The target is an HPr domain-containing protein: MKEIVVEIKNEQGVHARPAGQIVNIAKRYKVTLEIEKIGENEIIDGKNVFGVMTLGAAKGEQLKLRAVSENGENLDEESKLLEELRQIIEIDKFFEK

The starting antibody Fv, with its heavy chain (HC) and light chain (LC) each numbered sequentially, is: VH: QVQLQESGPGLVKPSETLSLTCTVSGFTDSRDNYHWVRQAPGKGLEWLGVILDGGLPLYNTPFTSRLTISVDTSKNQFSLKLSSVTAADTAVYYCARVRGSGIDHWGQGTLVTVSS VL: EIVLTQSPDFQSVTPKEKVTITCRASQSVHRFLHWYQQKPDQSPKLLIKHASELLSGIPSRFSGSGSGTDFTLTINSLEAEDAATYYCQQDHTSIDTFGQGTKLEIK

The predicted pose of the binder on its target:
Amino acid sequence: MKEIVVEIKNEQGVHARPAGQIVNIAKRYKVTLEIEKIGENEIIDGKNVFGVMTLGAAKGEQLKLRAVSENGENLDEESKLLEELRQIIEIDKFFEK
Amino acid sequence: QVQLQESGPGLVKPSETLSLTCTVSGFTDSRDNYHWVRQAPGKGLEWLGVILDGGLPLYNTPFTSRLTISVDTSKNQFSLKLSSVTAADTAVYYCARVRGSGIDHWGQGTLVTVSS
Amino acid sequence: EIVLTQSPDFQSVTPKEKVTITCRASQSVHRFLHWYQQKPDQSPKLLIKHASELLSGIPSRFSGSGSGTDFTLTINSLEAEDAATYYCQQDHTSIDTFGQGTKLEIK
């Protein structure tokens, strides 16, 4: 498994539309995506849009993203998933202000 | 700690609308989502749907045409309406809370009987 | 829809013995599977989340394992108070589902 920490950059944070973008990306990969807001002890399924919305992540808050392969399969997807998520979260800012 | 309490009529006539309210008290958080789950007598648990504190609902597929879940934030309440009921809708109805993952708080449950 | 199938439906058990209940998912739910205990005339109670995380206040004789499609709830030394119905539940997708339940009864 691999993990990164990302920071929320868009003004409105992770509301329904950003949550949908995260979930749509995660669903294209066979690996598991786990999400945890830094400072909280709750692990969220990155493929569940209502779960992702419950993060309540505001601008400036940080998420730990963990990509987990099952049975040693799809190991290359761990990095690919995390790179795509960093891109949309930190660089593209969910295509919002 | 959060407390959940179901209320509403215990008897509903066939073809009418079943209507229940869940009152939420104690510690709440805007990140919580609230579920309805039912259990027919002697049967297993059946997930009905969920609503976020901001009012976005999602319904289990068999219920999409009959089920409405809504929230009244001014009263700390969320509601269930199930239209066109039959005897098959007789069940104990639970409201429940999820923070993140897993249903960690359940109401006491209320029996609703659908009978003439 | 993800279907969860539990085995067995019913088991008559002796105190202090090890009990194993299984839950099989129709497609992978990774580790997003939870276990509940429901005693007669009571609301369900969350025992284990994410397949293996024992909630605070739950006796250590309870444990869970598995990921993907095959999951197990284990009670390592059954006590009389563990007579109940046990349900697995997944929330990997936005539509949750429950297994049909496994009823444990004390001999």

All structures and effects on binding here are computed rather than measured, and reflect how a prediction model judges each interface.

The first variant, HC Asn33Gln, is predicted to bind much better than the starting design. In CDR-H1, the asparagine only grazes target Phe50 and Thr54, and the glutamine is similarly light on Phe50, Gly51 and Thr54. Nearby, HC Leu52 gains packing against target Thr54, while HC Ser101 loses a backbone hydrogen bond to target Glu42 and LC His30 stops packing against target Glu70. The longer amide may fit this helical patch better, although the contacts hardly explain so large a gain. This variant becomes the current lead.

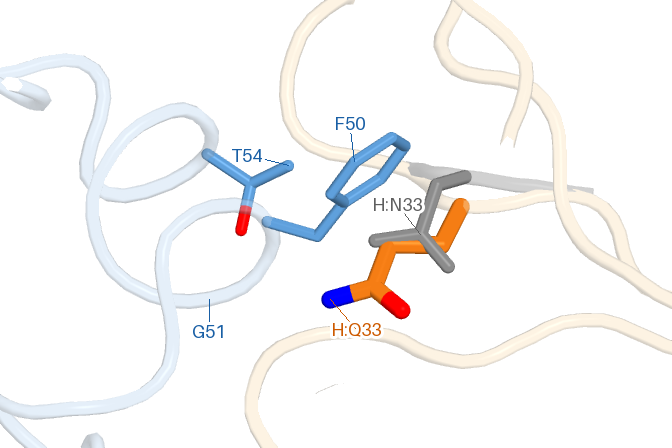
HC Asn33Gln is shown with target Phe50, Gly51 and Thr54, with the old side chain in gray, the new one in orange and target residues in blue. Dashes in these pictures mark polar contacts in a single prediction; the text goes by what most predictions agree on, which may be fewer bonds.

HC Gly54Thr ranks better than the current lead. Neither residue at this CDR-H2 position holds a lasting contact with the target, so any benefit is probably indirect, perhaps through a less flexible loop. HC Arg31 trades packing against target Thr54 for a hydrogen bond to the backbone of target Leu55, and the HC Ser101 bond to target Glu42 returns. The mutation is carried forward alongside HC Gln33.

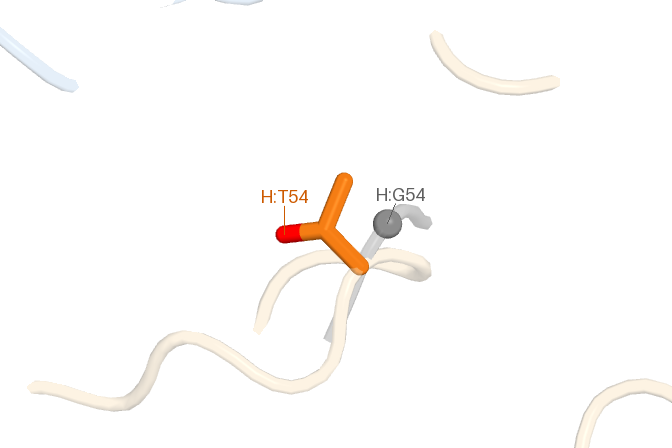
HC Gly54Thr is shown with no target residue near enough to be drawn.

HC Arg31Asn together with LC His92Arg is strongly disfavored by the calculation. In the current lead, HC Arg31 of CDR-H1 forms a salt bridge with target Glu40, bonds to the Leu55 backbone and lies against Leu55 and Gly56. LC His92, in CDR-L3, hydrogen bonds to target Asp45. The variant cannot be placed reliably on the target, so its new contacts are unknown, and the loss cannot be divided between the mutations.

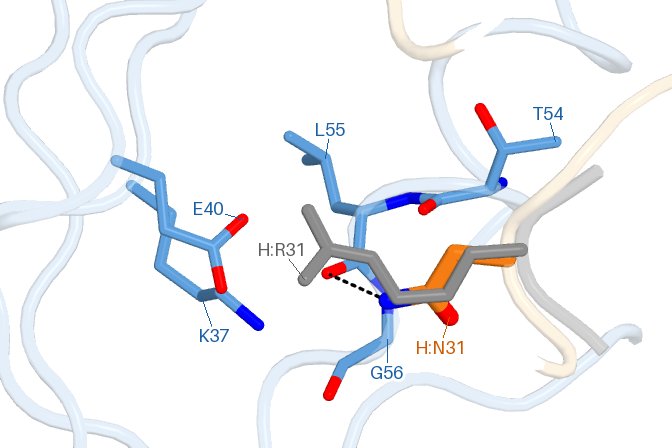
HC Arg31Asn is shown with target Lys37, Glu40, Thr54, Leu55 and Gly56.

With HC Arg99Tyr, in CDR-H3, the design is predicted to bind worse. The arginine only brushes target Glu42, and the tyrosine makes equally marginal contact with Glu40 and Glu42. Because both target residues are acidic, a positive charge nearby may help even without a salt bridge. The current lead keeps its arginine.

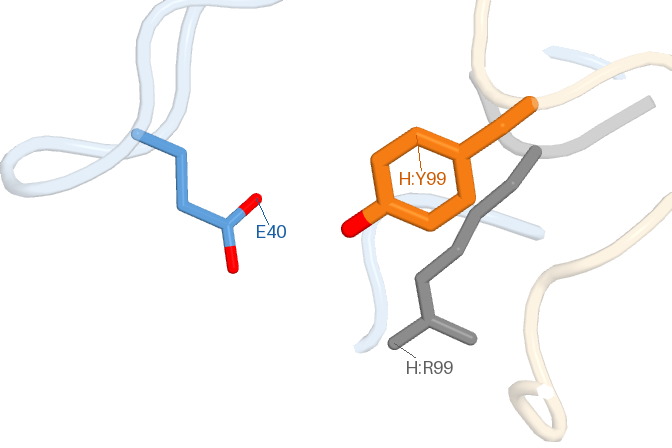
HC Arg99Tyr appears beside target Glu40.

HC Leu56Phe leaves the ranking about where it was. Both side chains at this CDR-H2 position rest against target Phe50 and Met53. Leucine seems to cover this hydrophobic patch adequately, with the aromatic ring adding no new partner, and the mutation is not kept.

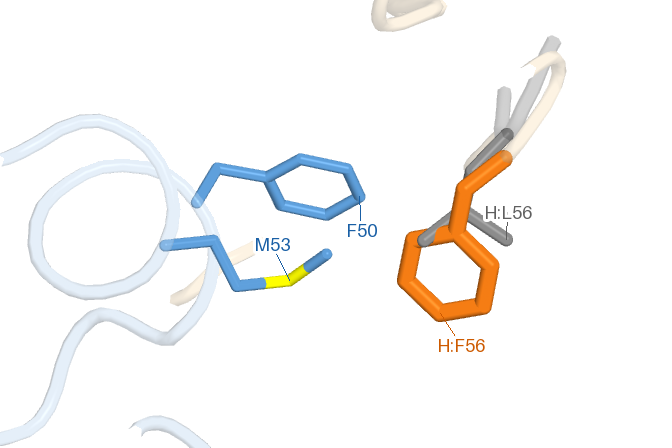
HC Leu56Phe is drawn with target Phe50 and Met53.

The pair LC His50Lys and LC His92Arg ranks much worse. In CDR-L2, LC His50 packs against target Ile43 and bonds to its backbone, whereas the lysine forms a salt bridge with target Glu42. LC Arg92 replaces the histidine's hydrogen bond to target Asp45 with a salt bridge and bonds to target Thr32, but it also brings positive charge close to target Lys47. Hydrogen bonds from HC Arg31, HC Ser101 and LC Thr93 disappear. The new salt bridges apparently cannot offset the repulsion and lost contacts, though neither mutation is tested alone.

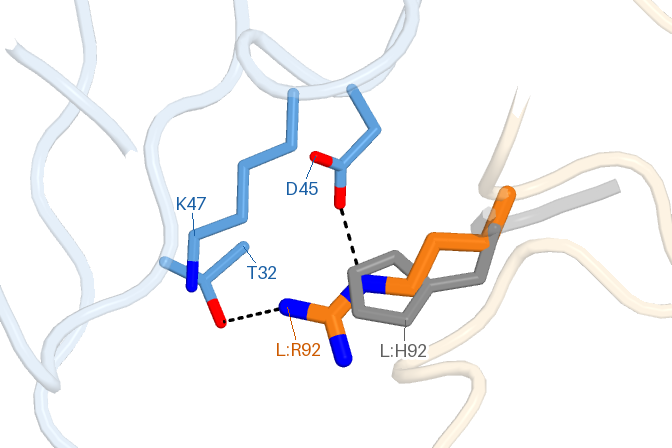
LC His92Arg is shown with target Thr32, Asp45 and Lys47.

HC Arg31Tyr is predicted to bind much worse. The ring lies against target Thr54 and Gly56, but the salt bridge to Glu40 and the bond to the Leu55 backbone are gone. HC Leu52 also loses its packing against target Thr54, and HC Ser101 its bond to target Glu42. Arginine's polar contacts appear to be worth more than aromatic packing here, even with the like charge of target Lys37 close by.

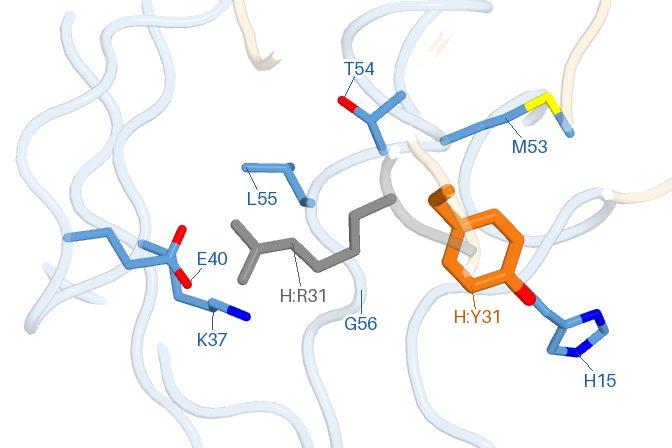
HC Arg31Tyr is shown among target residues including Lys37, Glu40, Thr54, Leu55 and Gly56.

Combining HC Val50Leu with LC Phe32Thr gives a variant that the calculation disfavors. At HC position 50, in CDR-H2, either side chain meets target Phe50. In CDR-L1, LC Phe32 lies across target Ile44 and Asp45, while threonine touches and hydrogen bonds to Asp45 but leaves Ile44. The reduced coverage is a plausible cause, although the larger HC leucine could also contribute.

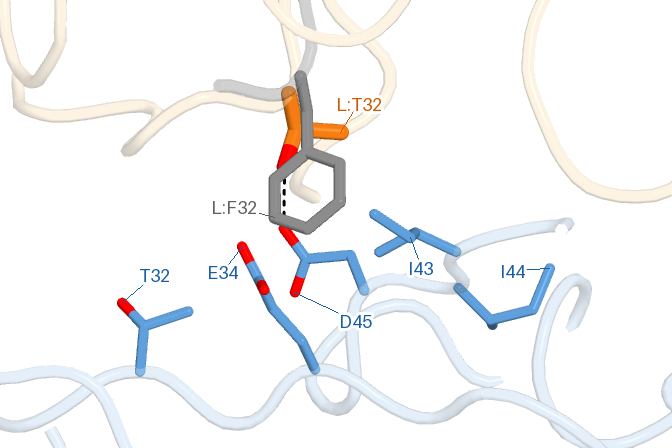
LC Phe32Thr is drawn with target Thr32, Glu34, Ile43, Ile44 and Asp45.

A variant carrying HC Ser101Gly and LC Phe32Leu ranks far below the current lead. It alters both the CDR-H3 residue that makes a backbone hydrogen bond to target Glu42 and the ring that covers target Ile44 and Asp45. No dependable bound arrangement emerges. Glycine could loosen the loop and leucine offers less flat surface, but there are no new contacts against which to check either idea.

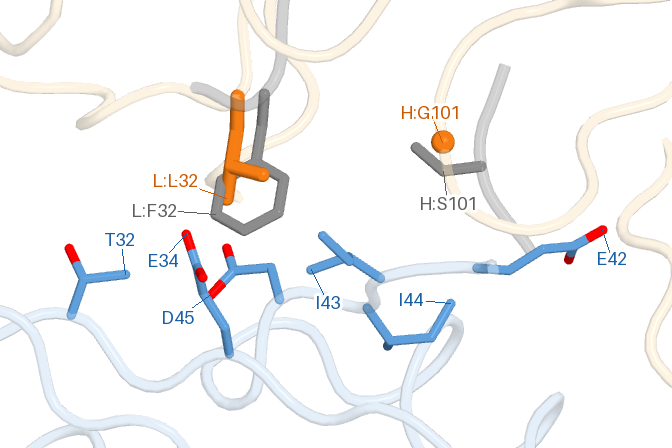
LC Phe32Leu and HC Ser101Gly are shown with target Thr32, Glu34 and Glu42 through Asp45.

LC Phe32Tyr with LC Thr93His is predicted to bind much worse. The tyrosine contacts target Thr32 and Asp45 but no longer Ile44. In CDR-L3, LC Thr93 makes a backbone hydrogen bond to target Asn48, which the histidine scarcely reaches. The bonds from HC Arg31 to target Leu55 and HC Ser101 to target Glu42 also go, suggesting that one or both LC mutations shift how the whole Fv sits.

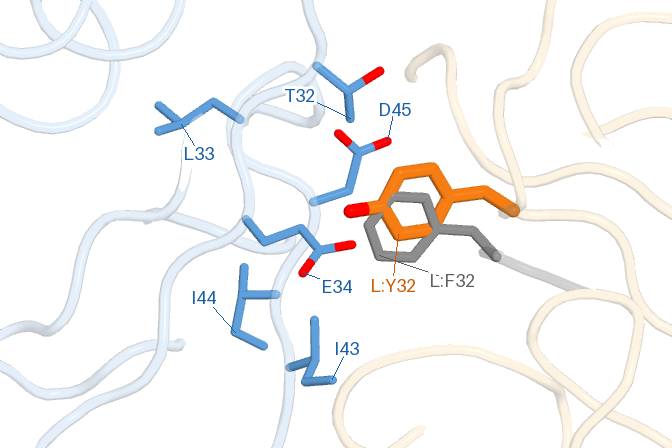
LC Phe32Tyr appears with target Thr32 through Glu34 and Ile43 through Asp45.

HC Leu58Met plus LC Phe32Trp ranks about level with the current lead. In CDR-H2, methionine meets target Phe50 just as leucine does. The tryptophan spreads over target Thr32, Glu34, Ile43, Ile44 and Asp45 and hydrogen bonds to Asp45. Meanwhile, HC Arg31 and HC Ser101 lose their bonds to target Leu55 and Glu42, and HC Leu52 leaves target Thr54. Gains on one side may cancel losses on the other, and neither mutation is carried forward.

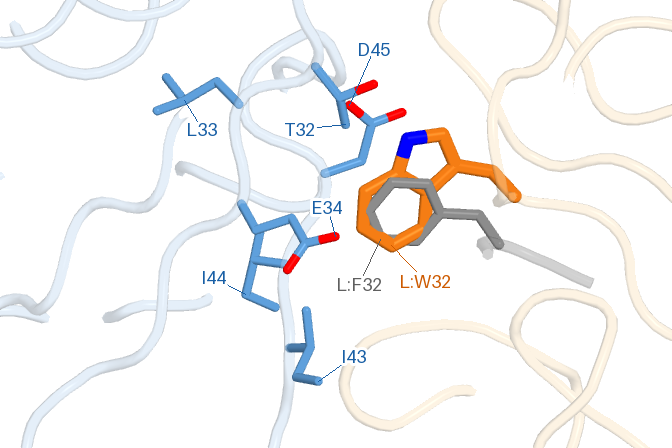
LC Phe32Trp is shown with target Thr32 through Glu34 and Ile43 through Asp45.

HC Arg31Gly is heavily disfavored. Without a side chain, this position gives up its contacts with target Glu40, Leu55 and Gly56 and merely skims Thr54. HC Leu52 and HC Ser101 lose the same contacts as they do in the HC Arg31Tyr variant. Since both a large ring and the smallest residue fare badly, arginine's charge and hydrogen bonding probably matter more than bulk alone.

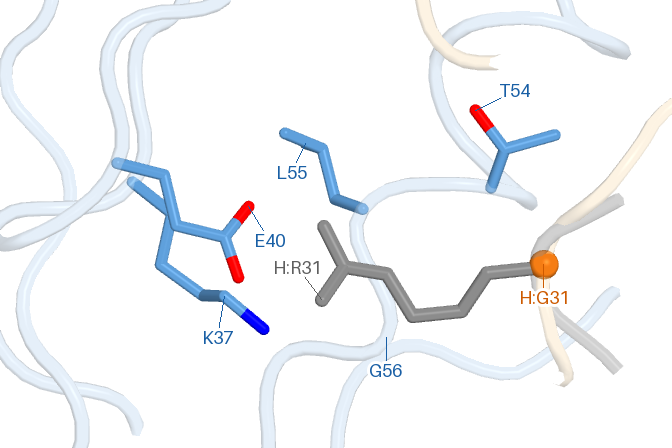
HC Arg31Gly is drawn with target Lys37, Glu40, Thr54, Leu55 and Gly56.

The HC Leu58Tyr variant ranks worse. Tyrosine packs against target Phe50 as leucine does, and the only other change is added packing between HC Arg31 and target Thr54. The contacts do not explain the decline, though a bulky, rigid ring may be harder to accommodate here.

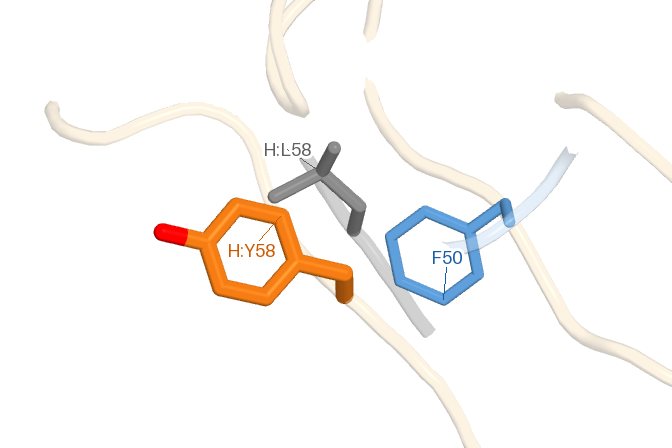
HC Leu58Tyr appears next to target Phe50.

For LC Phe32Val, predicted binding is much worse. Valine still touches target Asp45 but falls short of Ile44, and the bonds from HC Arg31 to target Leu55 and HC Ser101 to target Glu42 are lost. This mutation isolates LC position 32, and suggests that a broad side chain reaching target Ile44 helps seat the Fv. That reading fits the paired variants, in which threonine and tyrosine lose this contact and tryptophan keeps it.

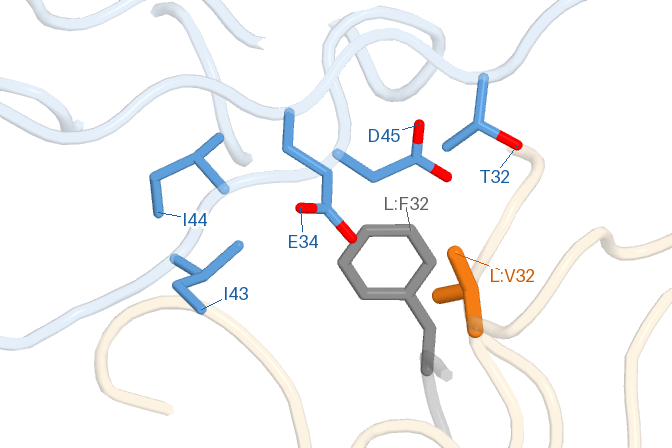
LC Phe32Val is shown with target Thr32, Glu34, Ile43, Ile44 and Asp45.

HC Ser101Tyr is disfavored by the calculation. The tyrosine packs against target Ile44, Asp45 and Gly51 and bonds to the Asp45 backbone, but the serine's backbone hydrogen bond to target Glu42 is lost. More contact need not mean a better interface: fitting the ring may strain CDR-H3 or shield polar groups from water.

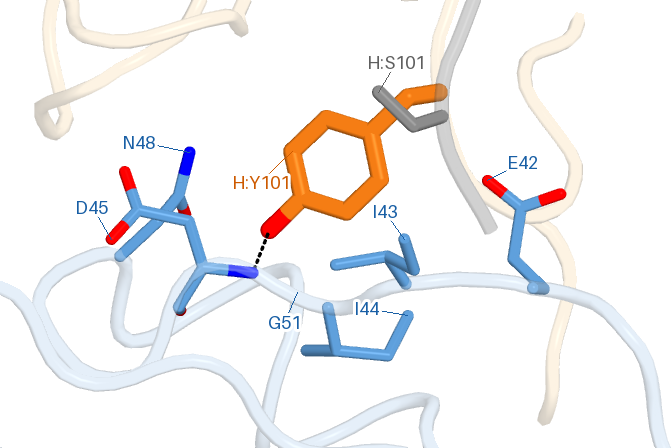
HC Ser101Tyr is drawn with target Glu42 through Asp45, Asn48 and Gly51.

HC Leu52Thr makes little difference to predicted binding. In CDR-H2, the leucine spans target Phe50, Met53 and Thr54, while the shorter threonine reaches only Phe50. HC Arg31 and HC Gln33 both pick up packing against target Thr54, which may compensate. The current lead retains leucine.

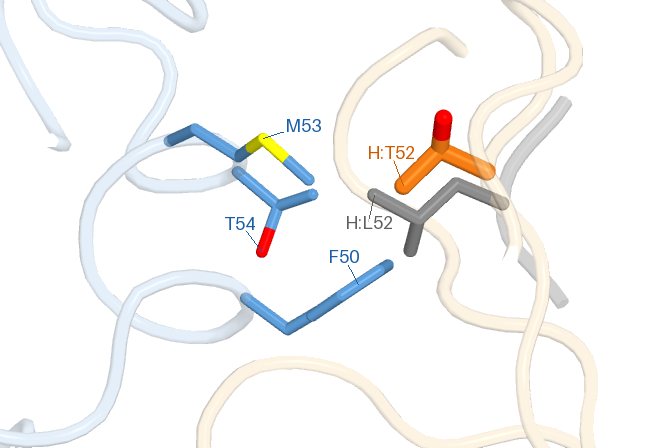
HC Leu52Thr is shown with target Phe50, Met53 and Thr54.

HC Leu58Thr together with LC His30Gly is favored by the calculation. The threonine preserves contact with target Phe50. In the current lead, LC His30 of CDR-L1 packs against target Thr32 and Val68 and bonds to Glu34, whereas glycine only grazes Thr32 and Glu70. However, LC Phe32 now extends onto target Glu34 and Ile43, and LC Ser94 bonds to the backbone of target Val49. Removing the histidine may let the LC loops settle closer, but the gain cannot be assigned to either mutation alone. Both enter the current lead.

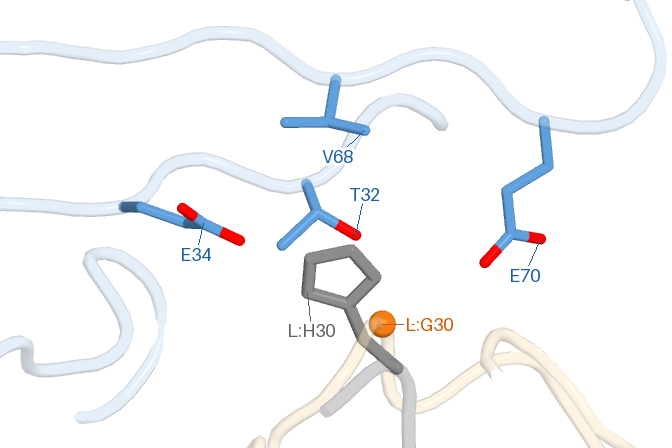
LC His30Gly appears with target Thr32, Glu34, Val68 and Glu70.

HC Leu52Arg combined with HC Arg99Leu ranks much worse than this updated lead. HC Arg52 still meets target Phe50 and Met53 and adds a bond to the Met53 backbone, but leaves Thr54. HC Leu56 loses its packing against target Phe50 and Met53, and LC Ser94 comes off Phe50. HC Leu99 remains at the fringe of target Glu42, now without a charge. Disruption of the hydrophobic cluster and weaker attraction to the acidic loop could each contribute.

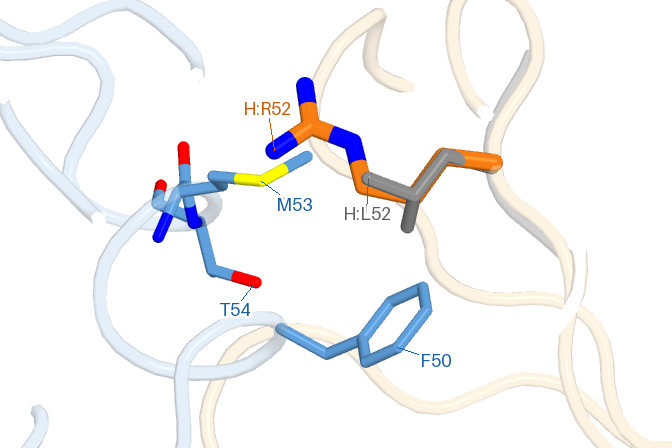
HC Leu52Arg is shown with target Phe50, Met53 and Thr54.

The best design overall carries HC Asn33Gln, HC Gly54Thr, HC Leu58Thr and LC His30Gly. It is predicted to bind much better than the start, and its interface is modelled with confidence.

Its sequence is: VH: QVQLQESGPGLVKPSETLSLTCTVSGFTDSRDQYHWVRQAPGKGLEWLGVILDTGLPTYNTPFTSRLTISVDTSKNQFSLKLSSVTAADTAVYYCARVRGSGIDHWGQGTLVTVSS VL: EIVLTQSPDFQSVTPKEKVTITCRASQSVGRFLHWYQQKPDQSPKLLIKHASELLSGIPSRFSGSGSGTDFTLTINSLEAEDAATYYCQQDHTSIDTFGQGTKLEIK

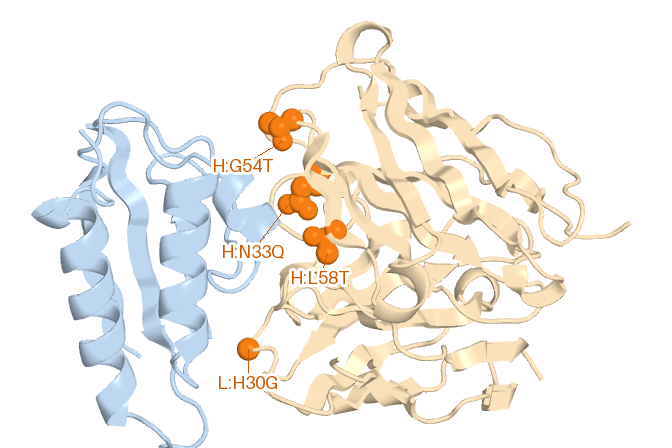
The whole final complex is shown with the target in pale blue, the binder in pale orange and the side chains that differ from the start as orange spheres.

Against this target, the predictions favor a binder that covers the helical patch around Phe50, Met53 and Thr54 while making polar contacts with the neighboring loops. HC Val50, Leu52, Leu56 and Thr58 gather around target Phe50 with small to medium, mostly nonpolar side chains. Glutamine is strongly preferred to asparagine at HC 33, where in the final model it packs against target Phe50 and hydrogen bonds to Thr54. Threonine is preferred to glycine at HC 54 despite making no steady contact. Threonine at HC 52 and phenylalanine at HC 56 are tolerated, while tyrosine at HC 58 is disfavored.

The clearest predicted requirements are arginine at HC 31, reaching target Glu40 and the backbone around Leu55, and a broad aromatic side chain at LC 32 that maintains contact with target Ile44. The calculations also favor keeping HC Arg99 and the small HC Ser101 near target Glu42. Support for LC His50, His92 and Thr93, which hydrogen bond to target Ile43, Asp45 and Asn48 respectively, comes only from paired mutations, as does support for LC Gly30 with HC Thr58. The predictions argue against replacing HC Arg31, shrinking LC Phe32, placing tyrosine at HC 99 or 101, or adding positive residues whose new contacts come at the expense of existing packing and backbone hydrogen bonds.